Target, a NadR/Ttd14 AAA domain-containing protein from Flavobacteriaceae: MQQKIVLIGGPSSGKTTIINALLKKGYGCMTEVSRAVIVKAKEEGITQLFLTDPLLFSNLLLEGREKQYQEAEALENKIIFFDRGIPDIHAYLNFVKTEYPSYFIDKSKAYKYTKIFHFPPWKEIYTTDSERYESFEESEVIDTYLTKAYLELGYTLIQVPFGSVMERTAFILNAISQE

Starting binder, a 66-residue minibinder: MSEEDEAVDEFFDLLLEAMDEARAIARNPDASDDEREAARRQFKLLMSLKAQAGGSLYEEYRRRRQ

Predicted complex (target, then binder):
């Protein structure tokens, strides 16, 4: 049975570096949803996507992640990595206190992932550029919303310990092989 | 540069500009308390959107903009 592995983590968690490392090792990783969403929004003439309605962007992400999930099921890969999952969407909506239709939760329940690896906020990689756009404390708050969303859906989170790219990648691959 | 890269760059250019504007209002002592609070709320919405849109895509954007 195909394993659908989701990596979750907010800003300053080091998650992107690990996704890139897994790609370089030849593992199947689903493509970015955000690029397609941004391009589609521009094609539809939505120049204020980021200024007015967080539900618009969230609905486009949901559509993209549903498609991504379905595309992964059609692949012969026994292991597929996802950079974020459907529950990330309503985690962020809760973070900004935006109410949302119940279908966000319904879709999270319908599309099940196999394992969730959690990348906590990592102070040592928090940069001065990050400070311009969010504090480390805000990164910690975002993280609590992310973990809560997955826990409430019944997932167990496997926390990735801090370490080198090699150490963190090996941790993930070892955990997957342990079942 | 592809049309998709141009769309991504435009998205982040405008997003970061909007975040800078919201923060300037939030920190403006001449603004009213209501205006500062609305600006802080707007900044939080934009930050959330950036966090969700970002990751490797934002890193690509930054490399193109350096």
């Amino acid at each position: 049975m195909q394993q659908k592995i989701v990596l979750i983590g907010g800003p300053s968690s080091g998650k992107t570096t690990i996704i890139n490392a897994l790609l370089k090792k030849g593992y199947g990783c689903m493509t970015e949803v955000s690029r397609a969403v941004i391009v589609k929004a521009k094609e539809e003439g939505i120049t204020q996507l980021f200024l007015t309605d967080p539900l618009l962007f969230s609905n486009l992400l949901l559509e993209g992640r549903e498609k991504q999930y379905q595309e992964a099921e059609a692949l012969e890969n026994k292991i597929i990595f996802f950079d974020r999952g459907i529950p990330d969407i309503h985690a962020y909506l809760n973070f900004v206190k935006t109410e949302y239709p119940s279908y966000f939760i319904d879709k999270s329940k319908a599309y099940k992932y196999t394992k969730i690896f959690h990348f906590p906020p990592w102070k040592e990689i928090y940069t001065t550029d990050s400070e311009r756009y969010e504090s480390f404390e805000e990164s910690e708050v975002i993280d609590t919303y992310l973990t809560k969303a997955y826990l409430e859906l019944g997932y167990t989170l496997i926390q990735v310990p801090f370490g080198s790219v090699m150490e963190r990648t090996a941790f993930i691959l070892n955990a997957i092989s342990q079942e | 540069m592809s049309e998709e890269d141009e769309a991504v760059d435009e998205f982040f250019d405008l997003l970061l500009e909007a975040m800078d504007e919201a923060r300037a209002i939030a920190r403006n002592p001449d603004a009213s308390d209501d205006e500062r609070e609305a600006a802080r709320r707007q900044f939080k919405l934009l930050m959330s959107l950036k966090a969700q849109a970002g990751g490797s895509l934002y890193e690509e954007y930054r490399r193109r903009r350096q």

The binder meets the target with three helices. The first runs past target Arg35, Lys42 and Phe50 and reaches Arg132 and Tyr133. The second lies against a largely hydrophobic surface that includes target Phe50, Phe57, Tyr92 and Phe95, and its backbone hydrogen-bonds to target Ser34 and Arg84. The third forms salt bridges with target Arg35 and Asp129.

Every structure and binding verdict here comes from computation, with no experiment behind it. Each variant is made from, and compared with, the best design so far, called the template.

Binder Leu45, in the second helix, rests against target Val96. What does L45F do?

Prediction: The edit is predicted to be harmless, and the template stays. Phe45 lies against target Phe50 and Pro54 instead, so the larger ring may simply trade one hydrophobic contact for another.

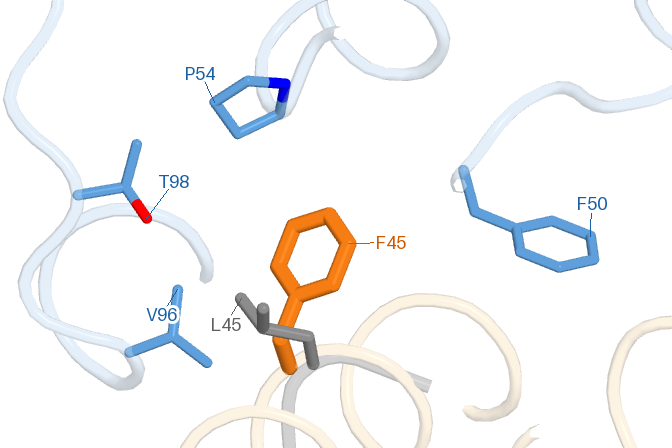
L45F is shown near target Phe50, Pro54 and Val96, with the old side chain gray, the new one orange and target residues blue. Here and below, any dashes link polar atoms that lie close in one sampled model; some don't hold up in repeat predictions, and the text doesn't count them.

Binder Leu14 contacts target Phe50, while binder Met47 and Ser48 both touch target Phe95, and the methionine also reaches Glu134 and Glu138. What follows from L14Q, M47L and S48W together?

Prediction: Affinity is expected to stay about level, and none of the edits is kept. Trp48 spreads over target Pro54, Phe57, Tyr92 and Val96 and hydrogen-bonds to the Tyr92 backbone. However, binder Gln14 loses Phe50 and Leu47 retains only Glu134, so gains and losses may cancel.

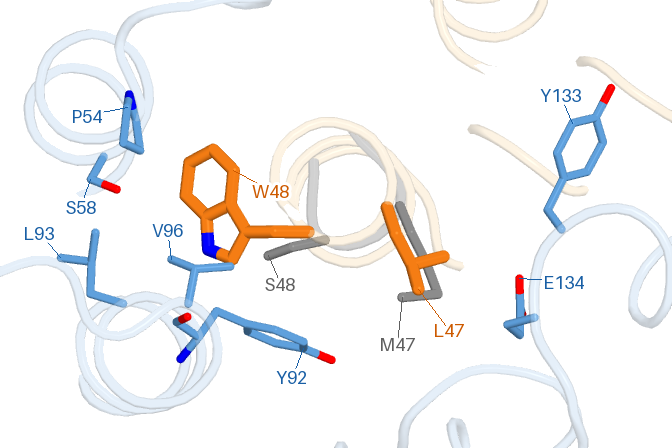
S48W and M47L are shown with target Pro54, Tyr92, Val96 and Glu134.

Late in the second helix, binder Gln52 sits against target Leu61 and Tyr92, its backbone bonded to Ser34 and Arg84. How does Q52Y fare?

Prediction: This edit is expected to reduce affinity and is dropped. Tyr52 adds contacts with target Asp88 and Ile89 and a hydrogen bond to Arg65. Yet binder Ala51 loses target Tyr92, and binder Ala53 loses its backbone bond to target Ser34. Fitting the ring probably displaces its neighbours.

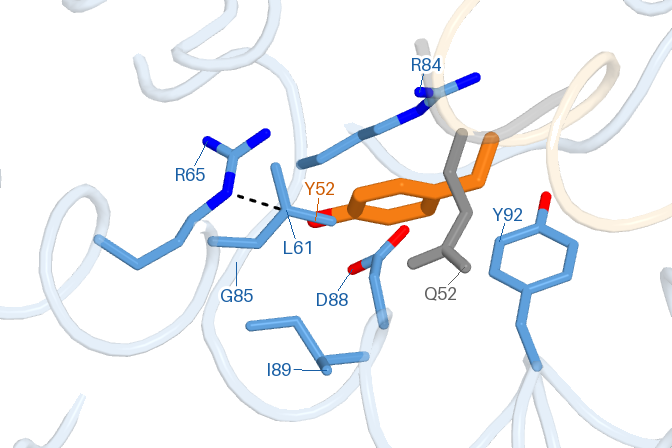
Q52Y is shown among target Leu61, Arg65, Arg84, Ile89 and Tyr92.

Binder Ala18 grazes target Phe50 and Leu51, and binder Tyr58 grazes Asp129 and Tyr133. Binder Ala53 touches target Phe57 and bonds through its backbone to Ser34. What happens with A18V, A53Q and Y58R?

Prediction: The combination is predicted to be harmful, so the template stands. Val18 settles against target Phe50 and Leu51, Gln53 hydrogen-bonds to target Ser34, and Arg58 forms a salt bridge with target Glu131. These favorable-looking contacts do not explain the loss, and no single edit can be blamed.

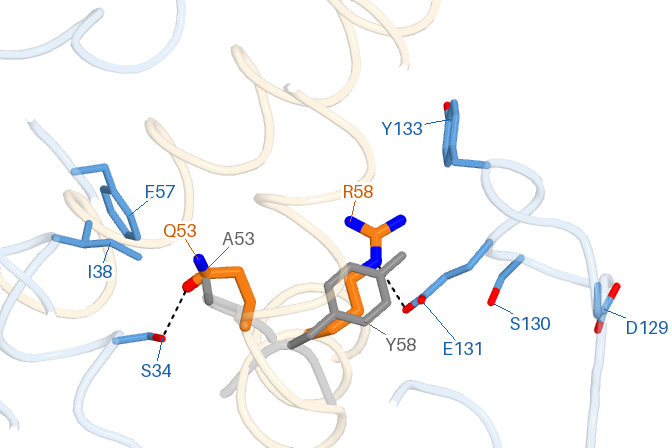
A53Q and Y58R are shown with target Ser34, Phe57, Asp129 and Glu131.

Binder Phe11 lies against target Ile38 and Phe50, binder Leu45 meets Val96, and binder Glu59 only brushes target Thr16. What is the effect of F11I, L45M and E59M?

Prediction: Together they are expected to reduce affinity, and they are discarded. Ile11 keeps target Ile38 but loses Phe50, Met45 shifts to target Thr52 and Pro54, and Met59 finds no lasting partner. The lost aromatic pairing is a plausible cause, though this variant does not isolate it.

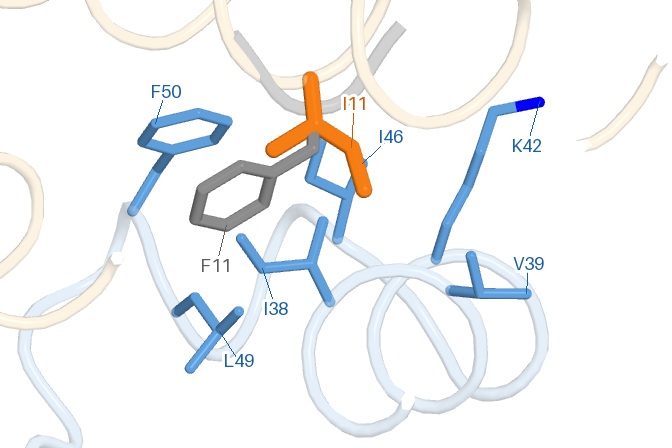
F11I is shown beside target Ile38 and Phe50.

Binder Ser48, within the second helix, touches target Phe95. What comes of S48A?

Prediction: The edit is expected to enhance affinity, and this variant becomes the template. Ala48 touches the same Phe95, so no new partner accounts for the gain. Alanine favors helices more than serine does and has no hydroxyl to bury against a nonpolar surface, and either property could contribute.

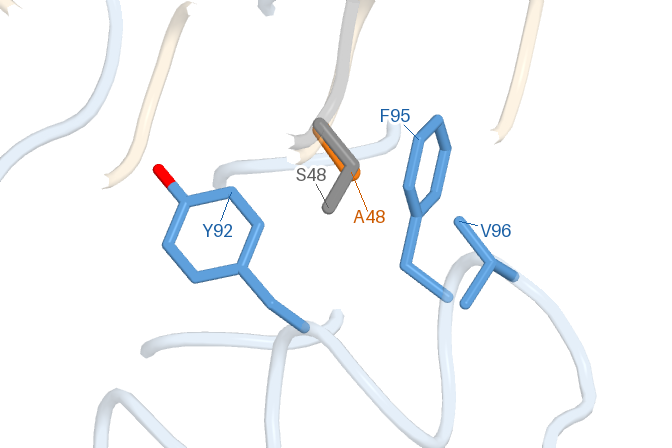
S48A is shown with target Tyr92, Phe95 and Val96.

Next door, binder Met47 contacts target Phe95, Glu134 and Glu138. What does M47L do by itself?

Prediction: Little change in affinity is expected, and methionine stays. Leu47 touches only target Glu134, which suggests that methionine's longer reach adds little.

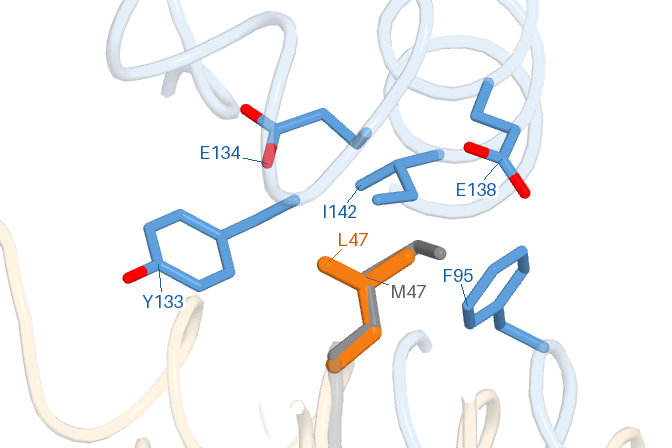
M47L is shown near target Phe95, Glu134 and Glu138.

Binder Ala51 nestles against target Pro11 and Tyr92, with a backbone hydrogen bond to Arg84. How does A51H compare?

Prediction: Histidine is predicted to be harmless but no improvement, so the template is unchanged. His51 keeps those contacts, reaches target Ile142 and hydrogen-bonds to Tyr92 and Glu134. Binder Gln52 loses its backbone bond to target Arg84, which, along with the cost of burying polar groups, may offset the additions.

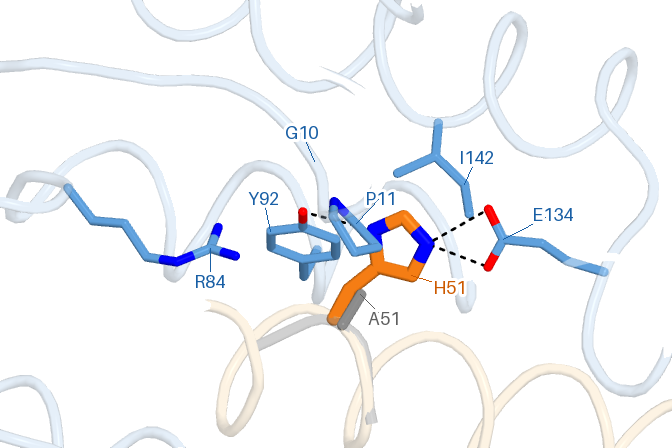
A51H is shown among target Pro11, Arg84, Tyr92, Glu134 and Ile142.

In the template, binder Ala7 contacts target Val39 and Lys42, and binder Ala48 contacts Phe95. Binder Ala53 now only skims target Ser34, Phe57 and nearby residues. What results from A7G, A48V and A53T?

Prediction: These edits are predicted to be harmful as a set and are not kept. Gly7 nearly loses touch with the target, Val48 adds target Tyr92 and Val96, and Thr53 engages target Ser34 and Phe57. Binder Ala51 also loses target Pro11. All three new residues suit a helix less well than alanine, a possible cause that cannot be pinned on one position.

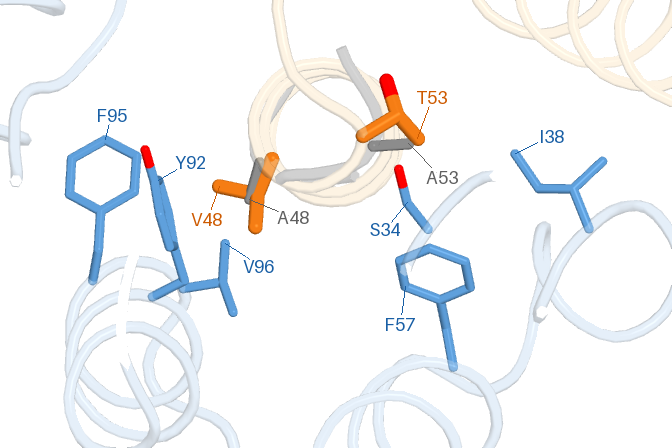
A53T and A48V are shown with target Ser34, Phe57, Tyr92, Phe95 and Val96.

Binder Leu15 touches target Leu51, and binder Tyr58 hydrogen-bonds to target Asp129. Binder Lys44 lies on target Phe95 and bonds to its backbone, near the like charge of Lys97. What do L15N, K44Y and Y58F bring?

Prediction: The variant is expected to match the template's affinity and is set aside. Tyr44 keeps target Phe95 and removes the charge clash, exchanging the backbone bond for one to Glu138. Asn15 hardly reaches target Leu51, and Phe58 gives up the Asp129 bond to lie on target Tyr133. These exchanges may balance.

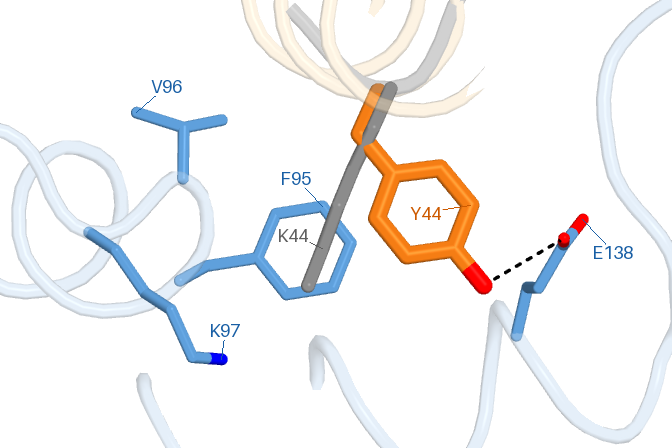
K44Y is shown beside target Phe95, Lys97 and Glu138.

In the third helix, binder Arg62 leans on target Asp129 and forms a salt bridge with it. What is the outcome of R62L?

Prediction: The swap is predicted to be harmless, though arginine is retained. Leu62 still touches Asp129 without the charge pairing. The salt bridge seems to be worth little, perhaps because water competes for both partners.

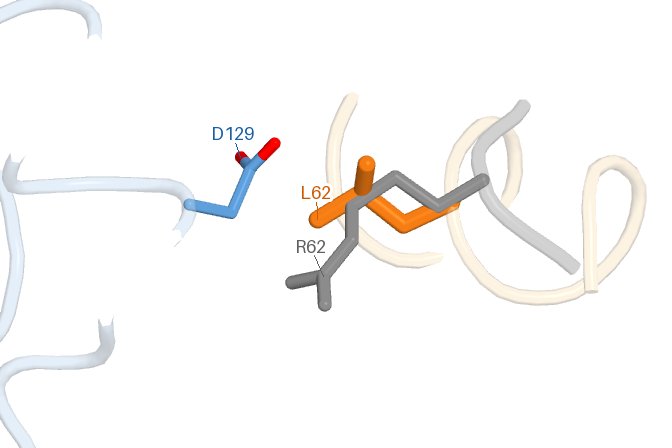
R62L is shown with target Asp129.

Binder Leu15 contacts target Leu51, and binder Ala51 meets target Pro11, Tyr92 and Arg84. Binder Gly55, early in the third helix, sits at the fringe of target Thr16 and Arg84. How do L15V, A51H and G55E fare together?

Prediction: The trio is predicted to be helpful and joins S48A in the template. His51 keeps alanine's partners and hydrogen-bonds to target Glu134, while Val15 and Glu55 scarcely meet the target. Along the first helix, binder Phe11 gains target Phe57 and binder Leu14 gains target Thr47 and Leu51, although binder Glu4 loses its salt bridge to Arg35. A51H alone is predicted to be neutral, so the gain appears to need at least one of the other edits. Valine may let the first helix reseat, or replacing glycine may steady the third.

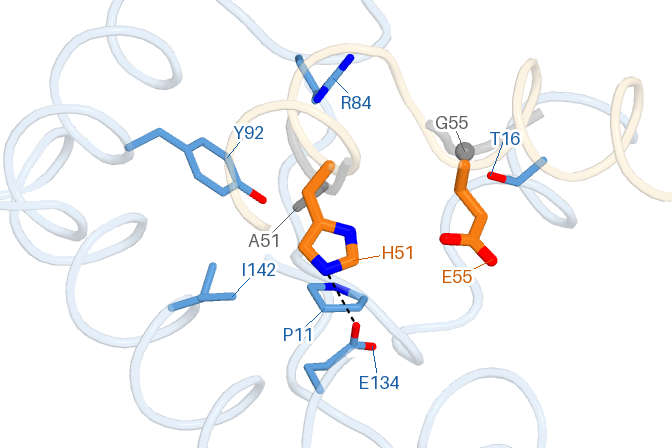
A51H and G55E are shown with target Pro11, Thr16, Arg84, Tyr92 and Glu134.

Binder Glu6, in the first helix, makes only glancing contact with target Lys42. What does E6W change?

Prediction: Expected affinity hardly moves, and the template stays. Trp6 has no persistent contact with the target, so its large ring probably faces solvent.

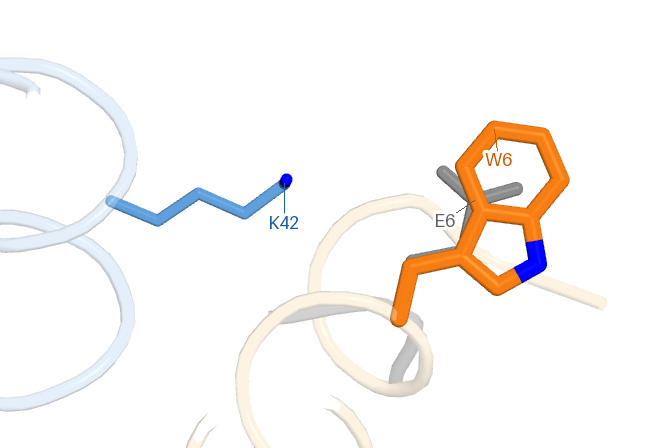
E6W is shown near target Lys42.

With binder Glu6 again just within reach of target Lys42, what about E6V?

Prediction: Valine is also predicted to be harmless and is not adopted. It brushes Lys42 as lightly as glutamate does, which suggests that this position contributes little to the interface.

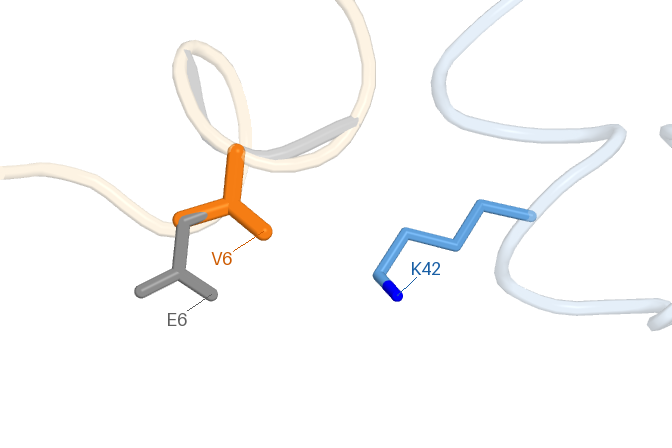
E6V is shown near target Lys42.

Binder Lys50, in the second helix, rests against target Tyr133. What follows from K50H?

Prediction: The edit is expected to leave affinity much the same, so lysine remains. His50 loses steady contact with the target, and binder Tyr58 and Arg62 each lose an interaction with target Asp129. New hydrogen bonds from binder His51 to target Tyr92 and from binder Glu55 to target Thr16 may compensate.

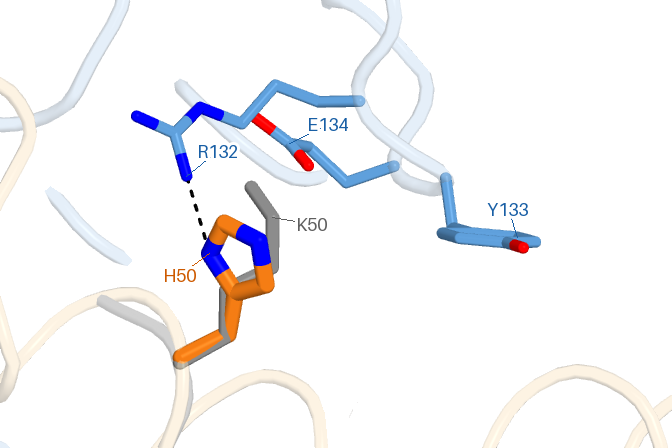
K50H is shown beside target Arg132, Tyr133 and Glu134.

The best design carries L15V, S48A, A51H and G55E, and is predicted to bind better than the start, with a confidently modelled interface.

Final binder: MSEEDEAVDEFFDLVLEAMDEARAIARNPDASDDEREAARRQFKLLMALKHQAGESLYEEYRRRRQ

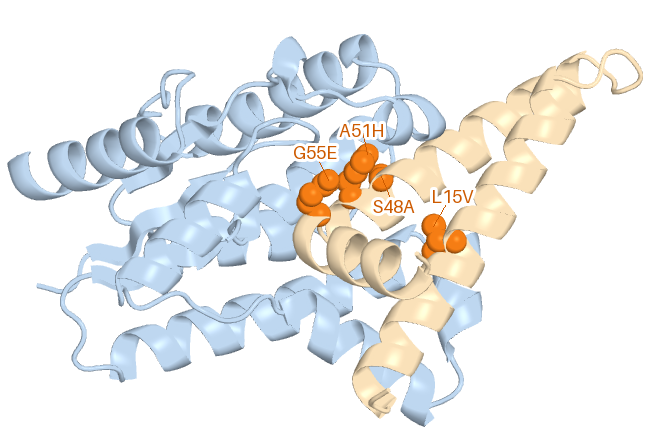
The whole final complex is shown with the target pale blue, the binder pale orange and the side chains of L15V, S48A, A51H and G55E as orange spheres.

For this target, the predictions favor a hydrophobic centre, with binder Phe11, Leu14, Leu45, Leu46 and Leu49 covering target Ile38, Phe50, Leu51, Pro54, Phe57 and Val96. Beside it, the backbone of binder residues 51 to 53 hydrogen-bonds to target Arg84 and Ser34, with glutamine preferred to tyrosine at 52. Alanine in place of serine at binder position 48 is the one predicted gain traced to a single edit, while Val15, His51 and Glu55 are favored as a group.

Around this centre, acidic binder residues at 5, 10, 20 and 60 pair with target Arg35, Lys42 and Arg132, though no variant tests them directly. Binder positions 6, 45, 47, 50 and 62 accept the single edits tried without predicted benefit. The predictions argue against tyrosine at 52 and, less surely because the edits come in groups, against replacing the aromatic ring at 11, enlarging Ala53, or placing glycine at 7 and valine at 48. Overall, they appear to favor side chains that preserve the helices and their fit over bulk that merely adds contacts.